Contacts and mutations in a modelled antibody against a phosphonate transporter

The target was a phosphonate transporter from Pseudomonadota; the chain used here may be only one domain of it. The binder was an antibody Fv, the paired variable domains of a heavy and a light chain. All structures and binding effects described here were computed, and none was measured in an experiment.

Target sequence: MLLGSTPEDLDQLPFGVIGFDREGIVRQYNAWEAKAAGLTQSRVIGQPLFTSVAPCMNNYLVAQRFEDAAGDKQALDRTLPYVLTLRMRPTKVLLRLLAPAVPDRRFVLVQWTP

Starting design, heavy then light chain: VH: QVQLQESGAEVMKPGASVKISCKATGYTFGNNIMEWVKQRPGHGLEWIGEINPDKGKIYYNEKFKGKATFTADTSSNTAYMQLSSLTSEDSAVYYCARRGFQRNYWGQGTTLTVSS VL: DIELTQSPATLSVTPGDSVSLSCRASQSVYDALHWYQQKSHESPRLLIKYADDLASGIPSRFSGSGSGTDFTLSINSVETEDFGMYFCQQASTSQHTFGGGTKLEIK

A model of the two together, with the target as the first chain:
Amino acid sequence: MLLGSTPEDLDQLPFGVIGFDREGIVRQYNAWEAKAAGLTQSRVIGQPLFTSVAPCMNNYLVAQRFEDAAGDKQALDRTLPYVLTLRMRPTKVLLRLLAPAVPDRRFVLVQWTP
Amino acid sequence: QVQLQESGAEVMKPGASVKISCKATGYTFGNNIMEWVKQRPGHGLEWIGEINPDKGKIYYNEKFKGKATFTADTSSNTAYMQLSSLTSEDSAVYYCARRGFQRNYWGQGTTLTVSS
Amino acid sequence: DIELTQSPATLSVTPGDSVSLSCRASQSVYDALHWYQQKSHESPRLLIKYADDLASGIPSRFSGSGSGTDFTLSINSVETEDFGMYFCQQASTSQHTFGGGTKLEIK
């Protein structure tokens, strides 16, 4: 589904979509997430996700979980409540972490629920 | 099949150092974090820390900083933990464990006895 | 450090009973709470990862629930091979911690 979606399709979704490659480089970043994070899509695409774009997710709950799954060549599909720190403002969200067993592309979906 | 083989039991005097090895087979050694865990009788399990063998990133439990030192040799697929300045409090069983997503694999444990 | 308090310390049961073991964290660990079993003279064995996800090869009579600070390991119809120690572990930060354990013993 997400792999076959155009940027325009992703921009129509009512939640944030972040796609990143094997090296952790952002390859999809939809309009919802760009607006919510206060970032520009063109500035984000091509940047390292966990060191530049969303360092608040560079932890054992998100980044390391993706790495552990990749190390075992296991698929990941897990939703967890999370607190994002956007521009120093903590916000409760639901994160969905997605990776195929052989990950060319992985995703973080961000559902903004009050 | 994933297997972790630890070095044999050690009897040491206070003040000495010991190096425990953990040889890994059955997977690509650098793909997974290797953890170290201490178990004293009646004290449960204590996490000592972890090493990423591929990237060299190490985290220590604050209680074990200065006590434990991790290394890894990717050419021999072996992780090492050195314990320095041994005291009787270091007498325990020490496990290596490969972190995994669906399962962890544990070594058989290395018994360390420190006695004067 | 995040403290994990397991209760009860000892649980005496008859095979066939269903039981629940508690693990309480001193602050939220989200879903990063794992359960291990350790039988006498054996290495620990992962039962449940991330609160409720059954590890490979673990019988379906084991299940986990909870999030945040309160977690439960349930065993539906305890079997004789289930007696031993049960530990919870939090891995939400780079400072992992284990609970003190619950001993499950035959009544």

Residues are numbered sequentially along each chain as shown. In the starting model, the antibody sat on a patch of the target formed by a helical stretch (Gln64 to Asp72), neighbouring strand residues (Leu76, Arg78, Leu80 and Pro81) and loop residues Tyr60, Leu61 and Gln74. The patch mixed charge with grease: Asp72 was acidic, Arg65 and Arg78 were basic, and Tyr60, Leu61, Ala69, Leu76 and Leu80 offered nonpolar surface.

The heavy chain covered the Tyr60 and Asp72 side. In its third binding loop (CDR-H3), Arg98 formed a salt bridge with target Asp72, Arg99 packed against Tyr60 and Asp68, Phe101 lay over Asp68, Ala69, Asp72 and Leu76, and Gln102 rested on Gln74. Asn32 in CDR-H1 hydrogen-bonded to Asp72, while Glu50 and Tyr59 in CDR-H2 met Tyr60. The light chain covered the basic side. Asp31 in CDR-L1 bridged Arg65 and Arg78, Asp52 in CDR-L2 paired with Arg78, and Tyr50 packed on Arg65. Tyr30 in CDR-L1 touched Leu61, and Ser94 and His96 in CDR-L3 touched Tyr60. This was the first working design, the reference against which each variant was judged.

One variant carried heavy Gln102→Leu, in CDR-H3, and light Ser94→Val, in CDR-L3. Its predicted binding was weaker, and the working design stayed as it was. Leu102 still packed on target Gln74 and even gained a hydrogen bond from its backbone to Asp72, while Val94 still packed on Tyr60. The contacts therefore do not explain the decline, though a greasy leucine is a less natural partner than glutamine for the polar Gln74.

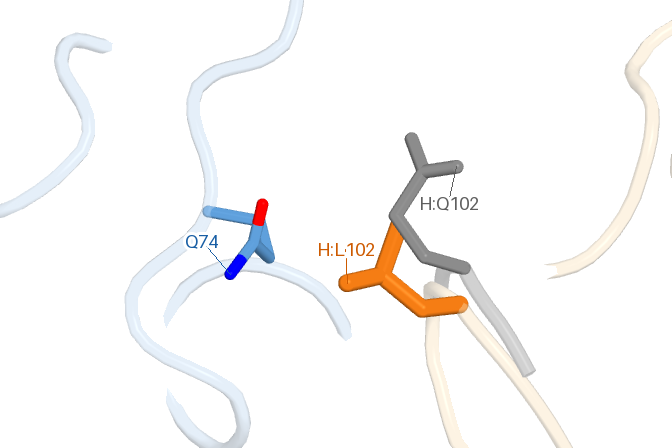
Heavy Gln102→Leu in close-up, with the old side chain in gray, the new one in orange and target Gln74 in blue. Only one of the repeated predictions is pictured each time, with dashes for its possible hydrogen bonds; only those that persist from model to model count as bonds in the text.

The next variant paired heavy Asn32→His, in CDR-H1, with heavy Phe101→Leu, in CDR-H3. The modelled interface was essentially unchanged, so neither mutation was carried forward. Asn32 had hydrogen-bonded to target Asp72; His32 instead bonded to the backbone of Gly71 and packed on Gly71 and Asp72. Leu101 gave up Phe101's packing on Asp72 but kept its place over Asp68, Ala69 and Leu76, along with the backbone hydrogen bond to Asp72. Leucine is smaller than phenylalanine but also nonpolar, which may be why so much of the packing survived.

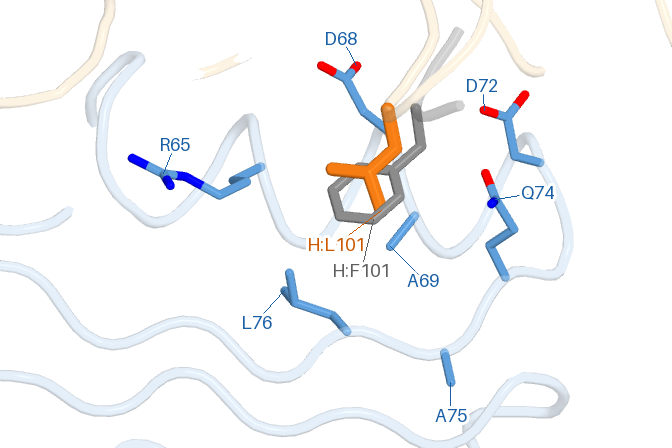
Heavy Phe101→Leu in close-up, with target Arg65, Asp68, Ala69, Asp72, Gln74, Ala75 and Leu76.

Heavy Arg98→Glu, in CDR-H3, was then combined with light Ser92→Tyr, in CDR-L3. The modelled interface deteriorated severely, and the model no longer placed the antibody reliably on the target. The working design was kept. Arg98 had held target Asp72 through a salt bridge, and glutamate would set one negative charge against another. That is a plausible cause, but Ser92, which had only grazed Tyr60 and Leu61, became a bulky tyrosine in the same variant, so the damage cannot be assigned to either mutation.

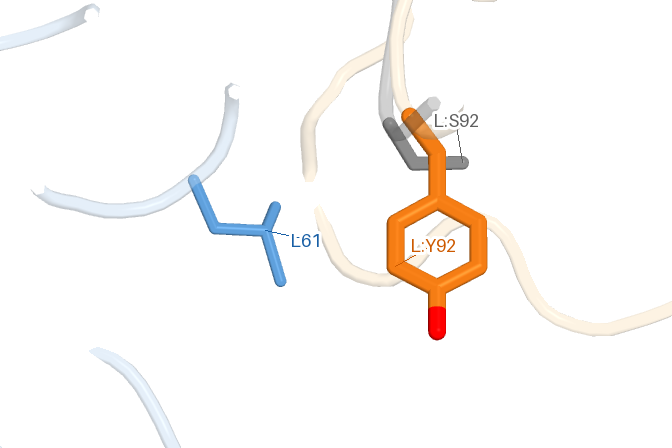
Light Ser92→Tyr in close-up, with target Leu61.

Light Ser92→Ala was also tried alone. Predicted binding hardly moved, and the working design retained its serine. Ser92 made only glancing contact with target Tyr60 and Leu61; Ala92 still grazed Tyr60 but no longer reached Leu61. With so little contact at stake, removing the hydroxyl group probably cost little.

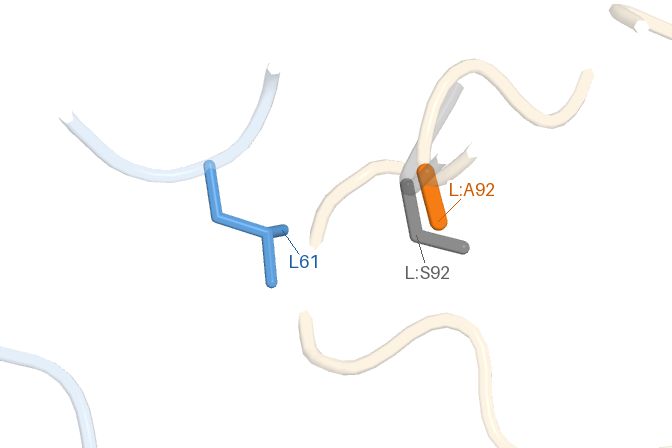
Light Ser92→Ala in close-up, with target Leu61.

In CDR-L1, the mutation was light Tyr30→Ile. This variant was expected to be a stronger binder, and it became the new working design. Tyr30 had packed on target Leu61 alone, whereas Ile30 packed on Leu61, Leu80 and Pro81. The likely benefit is a nonpolar side chain set against a nonpolar part of the target.

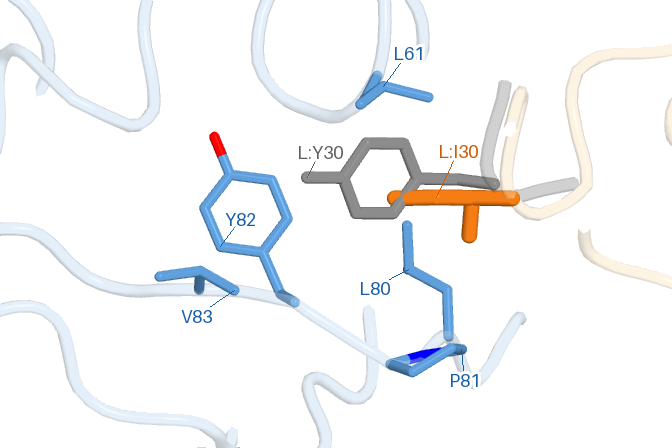
Light Tyr30→Ile in close-up, with target Leu61, Leu80, Pro81, Tyr82 and Val83.

From here on, Ile30 was part of the working design. Its heavy Phe101, in CDR-H3, now packed on target Arg65, Ala69, Asp72, Gln74 and Leu76, and the next mutation was Phe101→Pro. The modelled interface became far worse, and phenylalanine was retained. Pro101 touched Asp68, Ala69 and Asp72 but lost Arg65, Gln74 and Leu76, as well as the backbone hydrogen bond to Asp72. Heavy Asn32 also lost its hydrogen bond to Asp72, although the backbone of Gln102 gained one. Proline's small ring probably could not cover the surface that phenylalanine had filled.

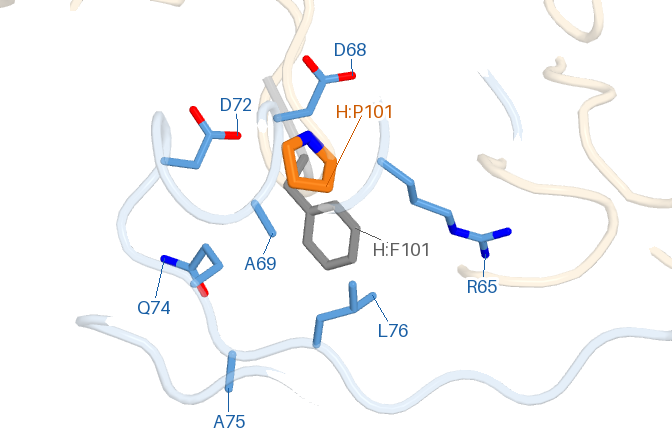
Heavy Phe101→Pro in close-up, with target Arg65, Asp68, Ala69, Asp72, Gln74, Ala75 and Leu76.

Two CDR-H2 mutations came next, heavy Asp54→Lys and heavy Lys57→Arg. Predicted binding was about level with the working design, which was left alone. Neither original residue had a steady contact with the target. Lys54 made none either, while Arg57 formed a hydrogen bond to target Gln64. One extra polar contact at the margin evidently did not shift the prediction.

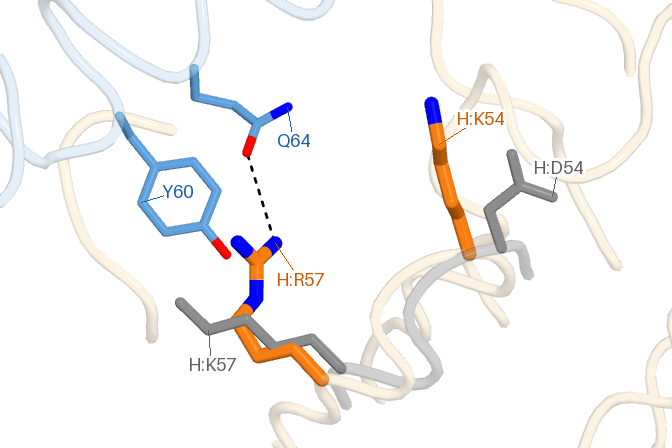
Heavy Lys57→Arg and Asp54→Lys in close-up, with target Tyr60 and Gln64.

Another variant joined heavy Gly30→Thr, in CDR-H1, to heavy Asn52→Tyr, in CDR-H2. It was expected to be a much weaker binder, and neither mutation was kept. Gly30 and Asn52 had no steady target contacts beforehand. Afterwards Thr30 still had none, and Tyr52 merely brushed target Asn58. Meanwhile, unchanged heavy Asn32 lost its hydrogen bond to Asp72. The added bulk may have disturbed the fit, but this pair does not show which residue was responsible.

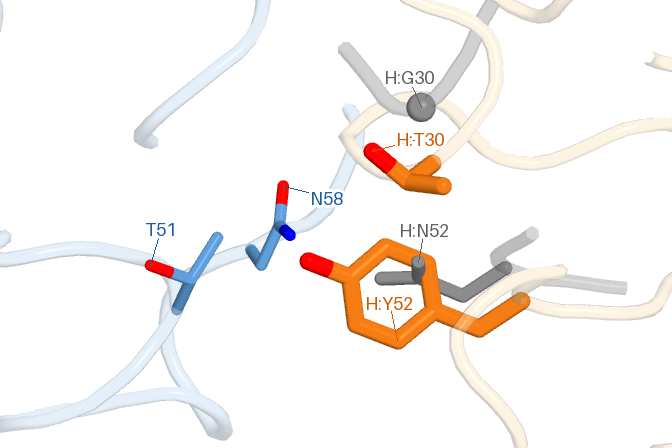
Heavy Asn52→Tyr and Gly30→Thr in close-up, with the old binder laid onto the new pose and target Thr51 and Asn58 shown.

On the light chain, Asp31→Trp in CDR-L1 was tested together with Ser92→Thr in CDR-L3. The modelled interface deteriorated sharply, without a dependable placement on the target, and the working design remained in force. Asp31 had formed salt bridges with target Arg65 and Arg78. Tryptophan is large and uncharged, so it could not replace them, which probably contributed. Ser92 had been only a marginal contact, but its change to threonine was not tested separately.

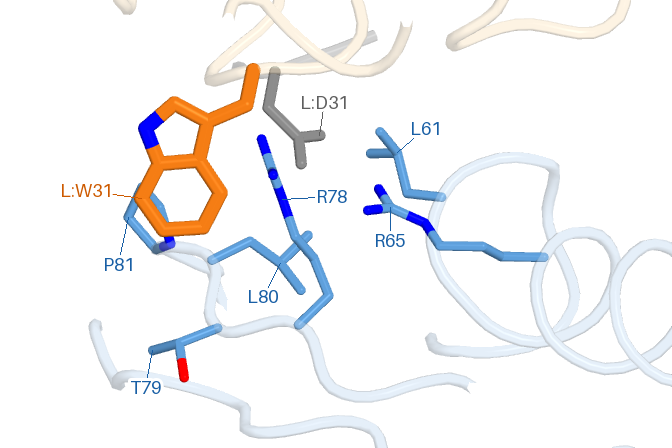
Light Asp31→Trp in close-up, with the variant laid onto the earlier design's pose and target Leu61, Arg65, Arg78, Thr79, Leu80 and Pro81 shown.

Heavy Asn32→Thr, in CDR-H1, and heavy Glu50→Tyr, in CDR-H2, formed the next variant. Predicted binding was weaker, and both original residues stayed. Thr32 lost Asn32's hydrogen bond to target Asp72, although the backbone of Gln102 gained one to the same residue. Tyr50 kept both the hydrogen bond to and the packing on Tyr60 that Glu50 had provided. The listed contacts do not settle which mutation did the harm.

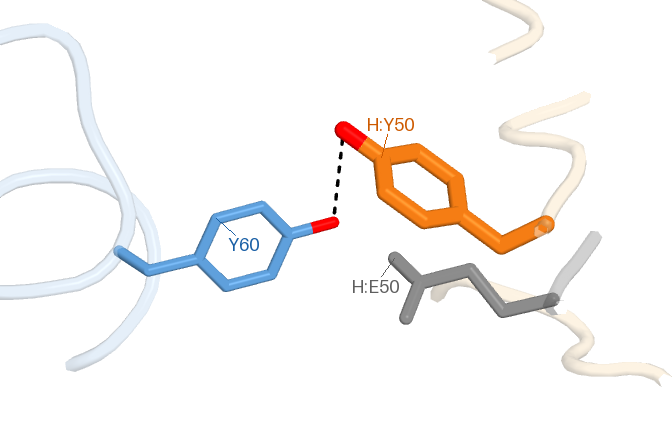
Heavy Glu50→Tyr in close-up, with target Tyr60.

In CDR-L3, light Ser92→Ile was combined with light Ser94→Gly. The variant was expected to be a weaker binder, so the serines were retained. Ile92 packed on target Leu61, where Ser92 had made only slight contact, but Gly94 barely touched Tyr60, on which Ser94 had packed. Glycine has no side chain to fill that space, and the loss may have outweighed the gain at Leu61.

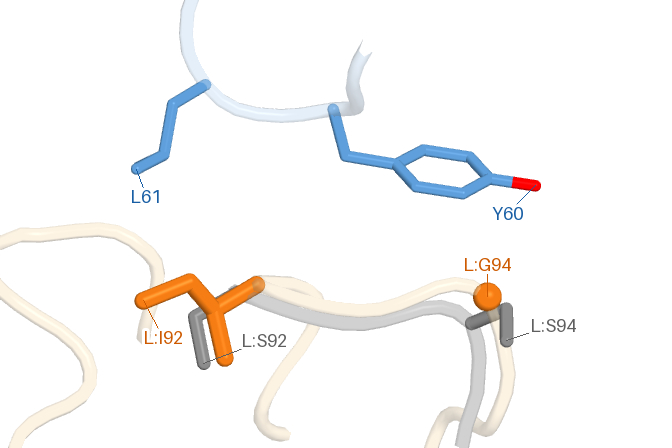
Light Ser92→Ile and Ser94→Gly in close-up, with target Tyr60 and Leu61.

Heavy Arg99→Lys, in CDR-H3, and light Asp31→Glu, in CDR-L1, each preserved the sign of the side chain's charge. Even so, the modelled interface was far worse and the antibody's position became unreliable, so the working design did not change. Arg99 had packed on target Asp68, and Asp31 had bridged Arg65 and Arg78. Charge alone was evidently not enough; the different sizes of the new side chains may have mattered, but the pair does not separate their effects.

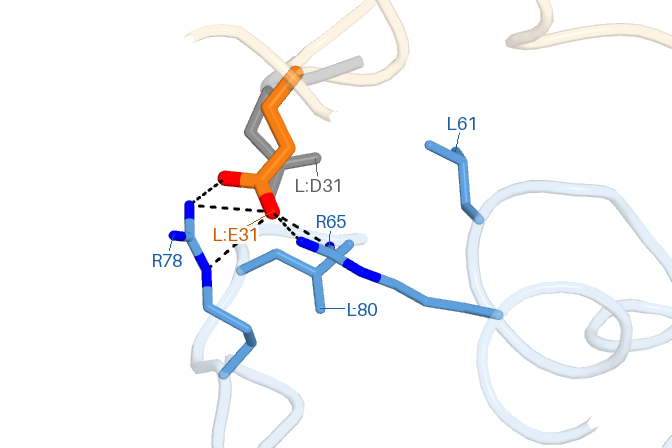
Light Asp31→Glu in close-up, with target Leu61, Arg65, Arg78 and Leu80.

Heavy Phe101→Tyr, in CDR-H3, was then paired with light Asp53→Glu, in CDR-L2. Predicted binding was stronger, and both mutations entered the working design. Tyr101 kept an aromatic ring over target Arg65, Ala69, Gln74 and Leu76, added Asp68, gave up packing on Asp72, and retained the backbone hydrogen bond to Asp72. Asp53 had only brushed Arg78, whereas the longer Glu53 packed on it and formed a salt bridge. Elsewhere, Arg98 gained a hydrogen bond to the backbone of Gly71, and the backbones of Gln102 and Arg103 gained hydrogen bonds to Asp72, while Asn32 lost its own. The improvement belongs to the pair, since neither mutation was tried alone.

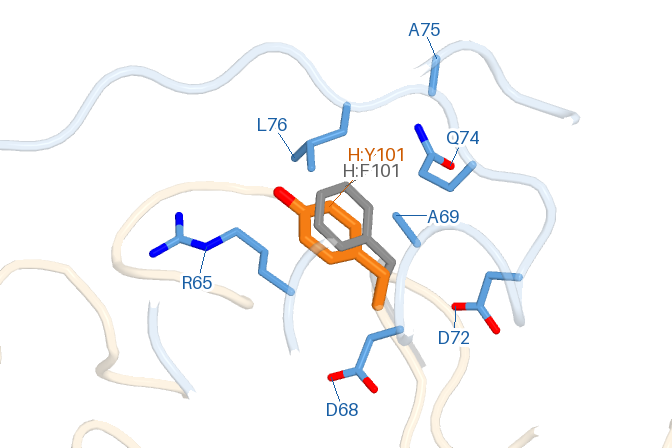
Heavy Phe101→Tyr in close-up, with target Arg65, Asp68, Ala69, Asp72, Gln74, Ala75 and Leu76.

Heavy Lys57→Arg, in CDR-H2, was now tested by itself in the updated working design. The prediction was about the same, and Lys57 stayed. The lysine had no steady target contact, and Arg57 only grazed Gln64 and Glu67. Nearby heavy Lys55 gained a salt bridge with Glu67, yet this brought no clear benefit.

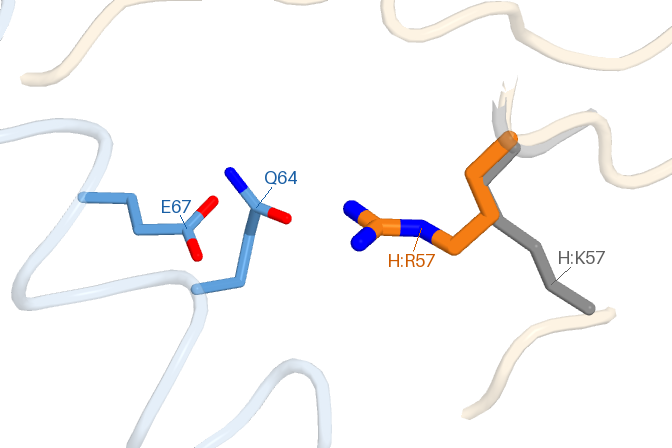
Heavy Lys57→Arg in close-up, with target Gln64 and Glu67.

The next variant combined heavy Gly100→Lys, in CDR-H3, with light Glu53→Gln, in CDR-L2. The modelled interface deteriorated greatly, and neither mutation was adopted. Gly100 had lightly touched target Asp68 and Asp72, but Lys100 had no steady contact. Gln53, being uncharged, lost the salt bridge to Arg78 and only grazed it. Arg98 also lost its contacts with Gly71 and Asp72, and Arg99 its packing on Asp68. A bulky side chain in place of glycine may have disturbed the loop, but the two mutations were not separated.

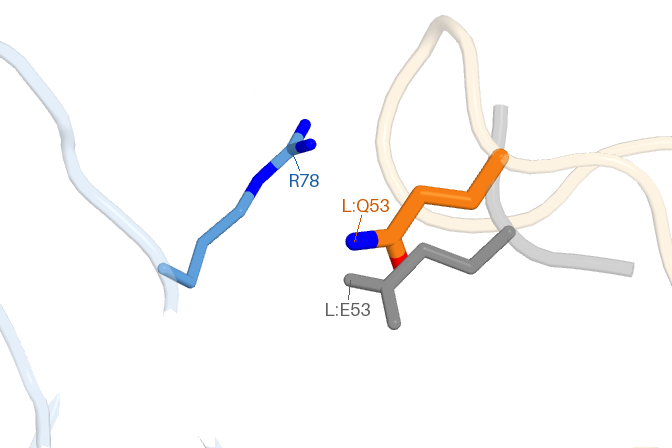
Light Glu53→Gln in close-up, with target Arg78.

Heavy Asn52→Tyr, in CDR-H2, was also examined without a partner. It was expected to be a weaker binder, and the working design kept asparagine. Asn52 had no steady target contact, while Tyr52 formed a hydrogen bond to Gln64. The contact list shows a gain and does not explain the poorer prediction.

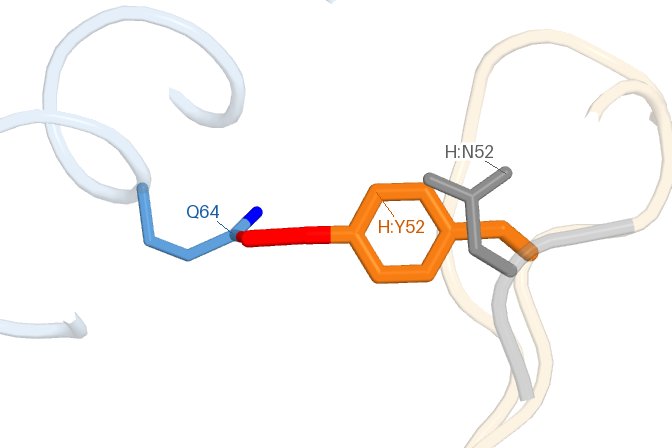
Heavy Asn52→Tyr in close-up, with target Gln64.

The best design overall was therefore the one carrying light Tyr30→Ile, heavy Phe101→Tyr and light Asp53→Glu. Its predicted binding was far stronger than that of the starting design.

Final design, heavy then light chain: VH: QVQLQESGAEVMKPGASVKISCKATGYTFGNNIMEWVKQRPGHGLEWIGEINPDKGKIYYNEKFKGKATFTADTSSNTAYMQLSSLTSEDSAVYYCARRGYQRNYWGQGTTLTVSS VL: DIELTQSPATLSVTPGDSVSLSCRASQSVIDALHWYQQKSHESPRLLIKYADELASGIPSRFSGSGSGTDFTLSINSVETEDFGMYFCQQASTSQHTFGGGTKLEIK

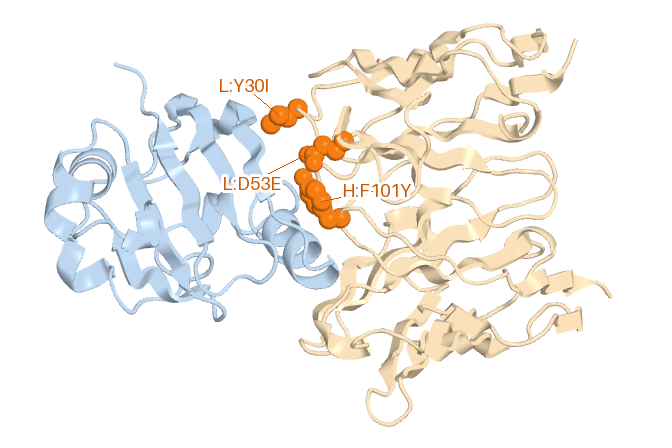
The whole final complex, with the target in pale blue, the binder in pale orange and the side chains that differ from the start as orange spheres.

Taken together, the predictions favored a binder that matched the target's charges and covered its nonpolar surface. On the light chain, they favored acidic residues facing target Arg65 and Arg78: Asp31, Asp52 and, with some doubt because it arrived in a pair, Glu53. Position 31 looked exacting, since both variants that changed it, even the one with glutamate, fared badly, though each carried a second mutation. Position 30 suited a nonpolar side chain such as isoleucine against Leu61, Leu80 and Pro81, the clearest single lesson here.

On the heavy chain, the predictions favored arginine at 98 facing Asp72 and arginine at 99 beside Tyr60 and Asp68, although neither was tested alone. Position 101 called for a broad side chain over Ala69 and Leu76: tyrosine appeared in the best design, leucine was tolerated alongside another change, and proline was strongly disfavored. Asn32's hydrogen bond to Asp72 seemed replaceable, because the best design lacked it.

The predictions advised against tyrosine at heavy 52 and gave no reason to change heavy 57. They also urged caution about bulk at heavy 100 and about reducing light Ser94 to glycine, though both of those changes were seen only in combination. A new contact at the edge of the patch was no assurance of stronger predicted binding.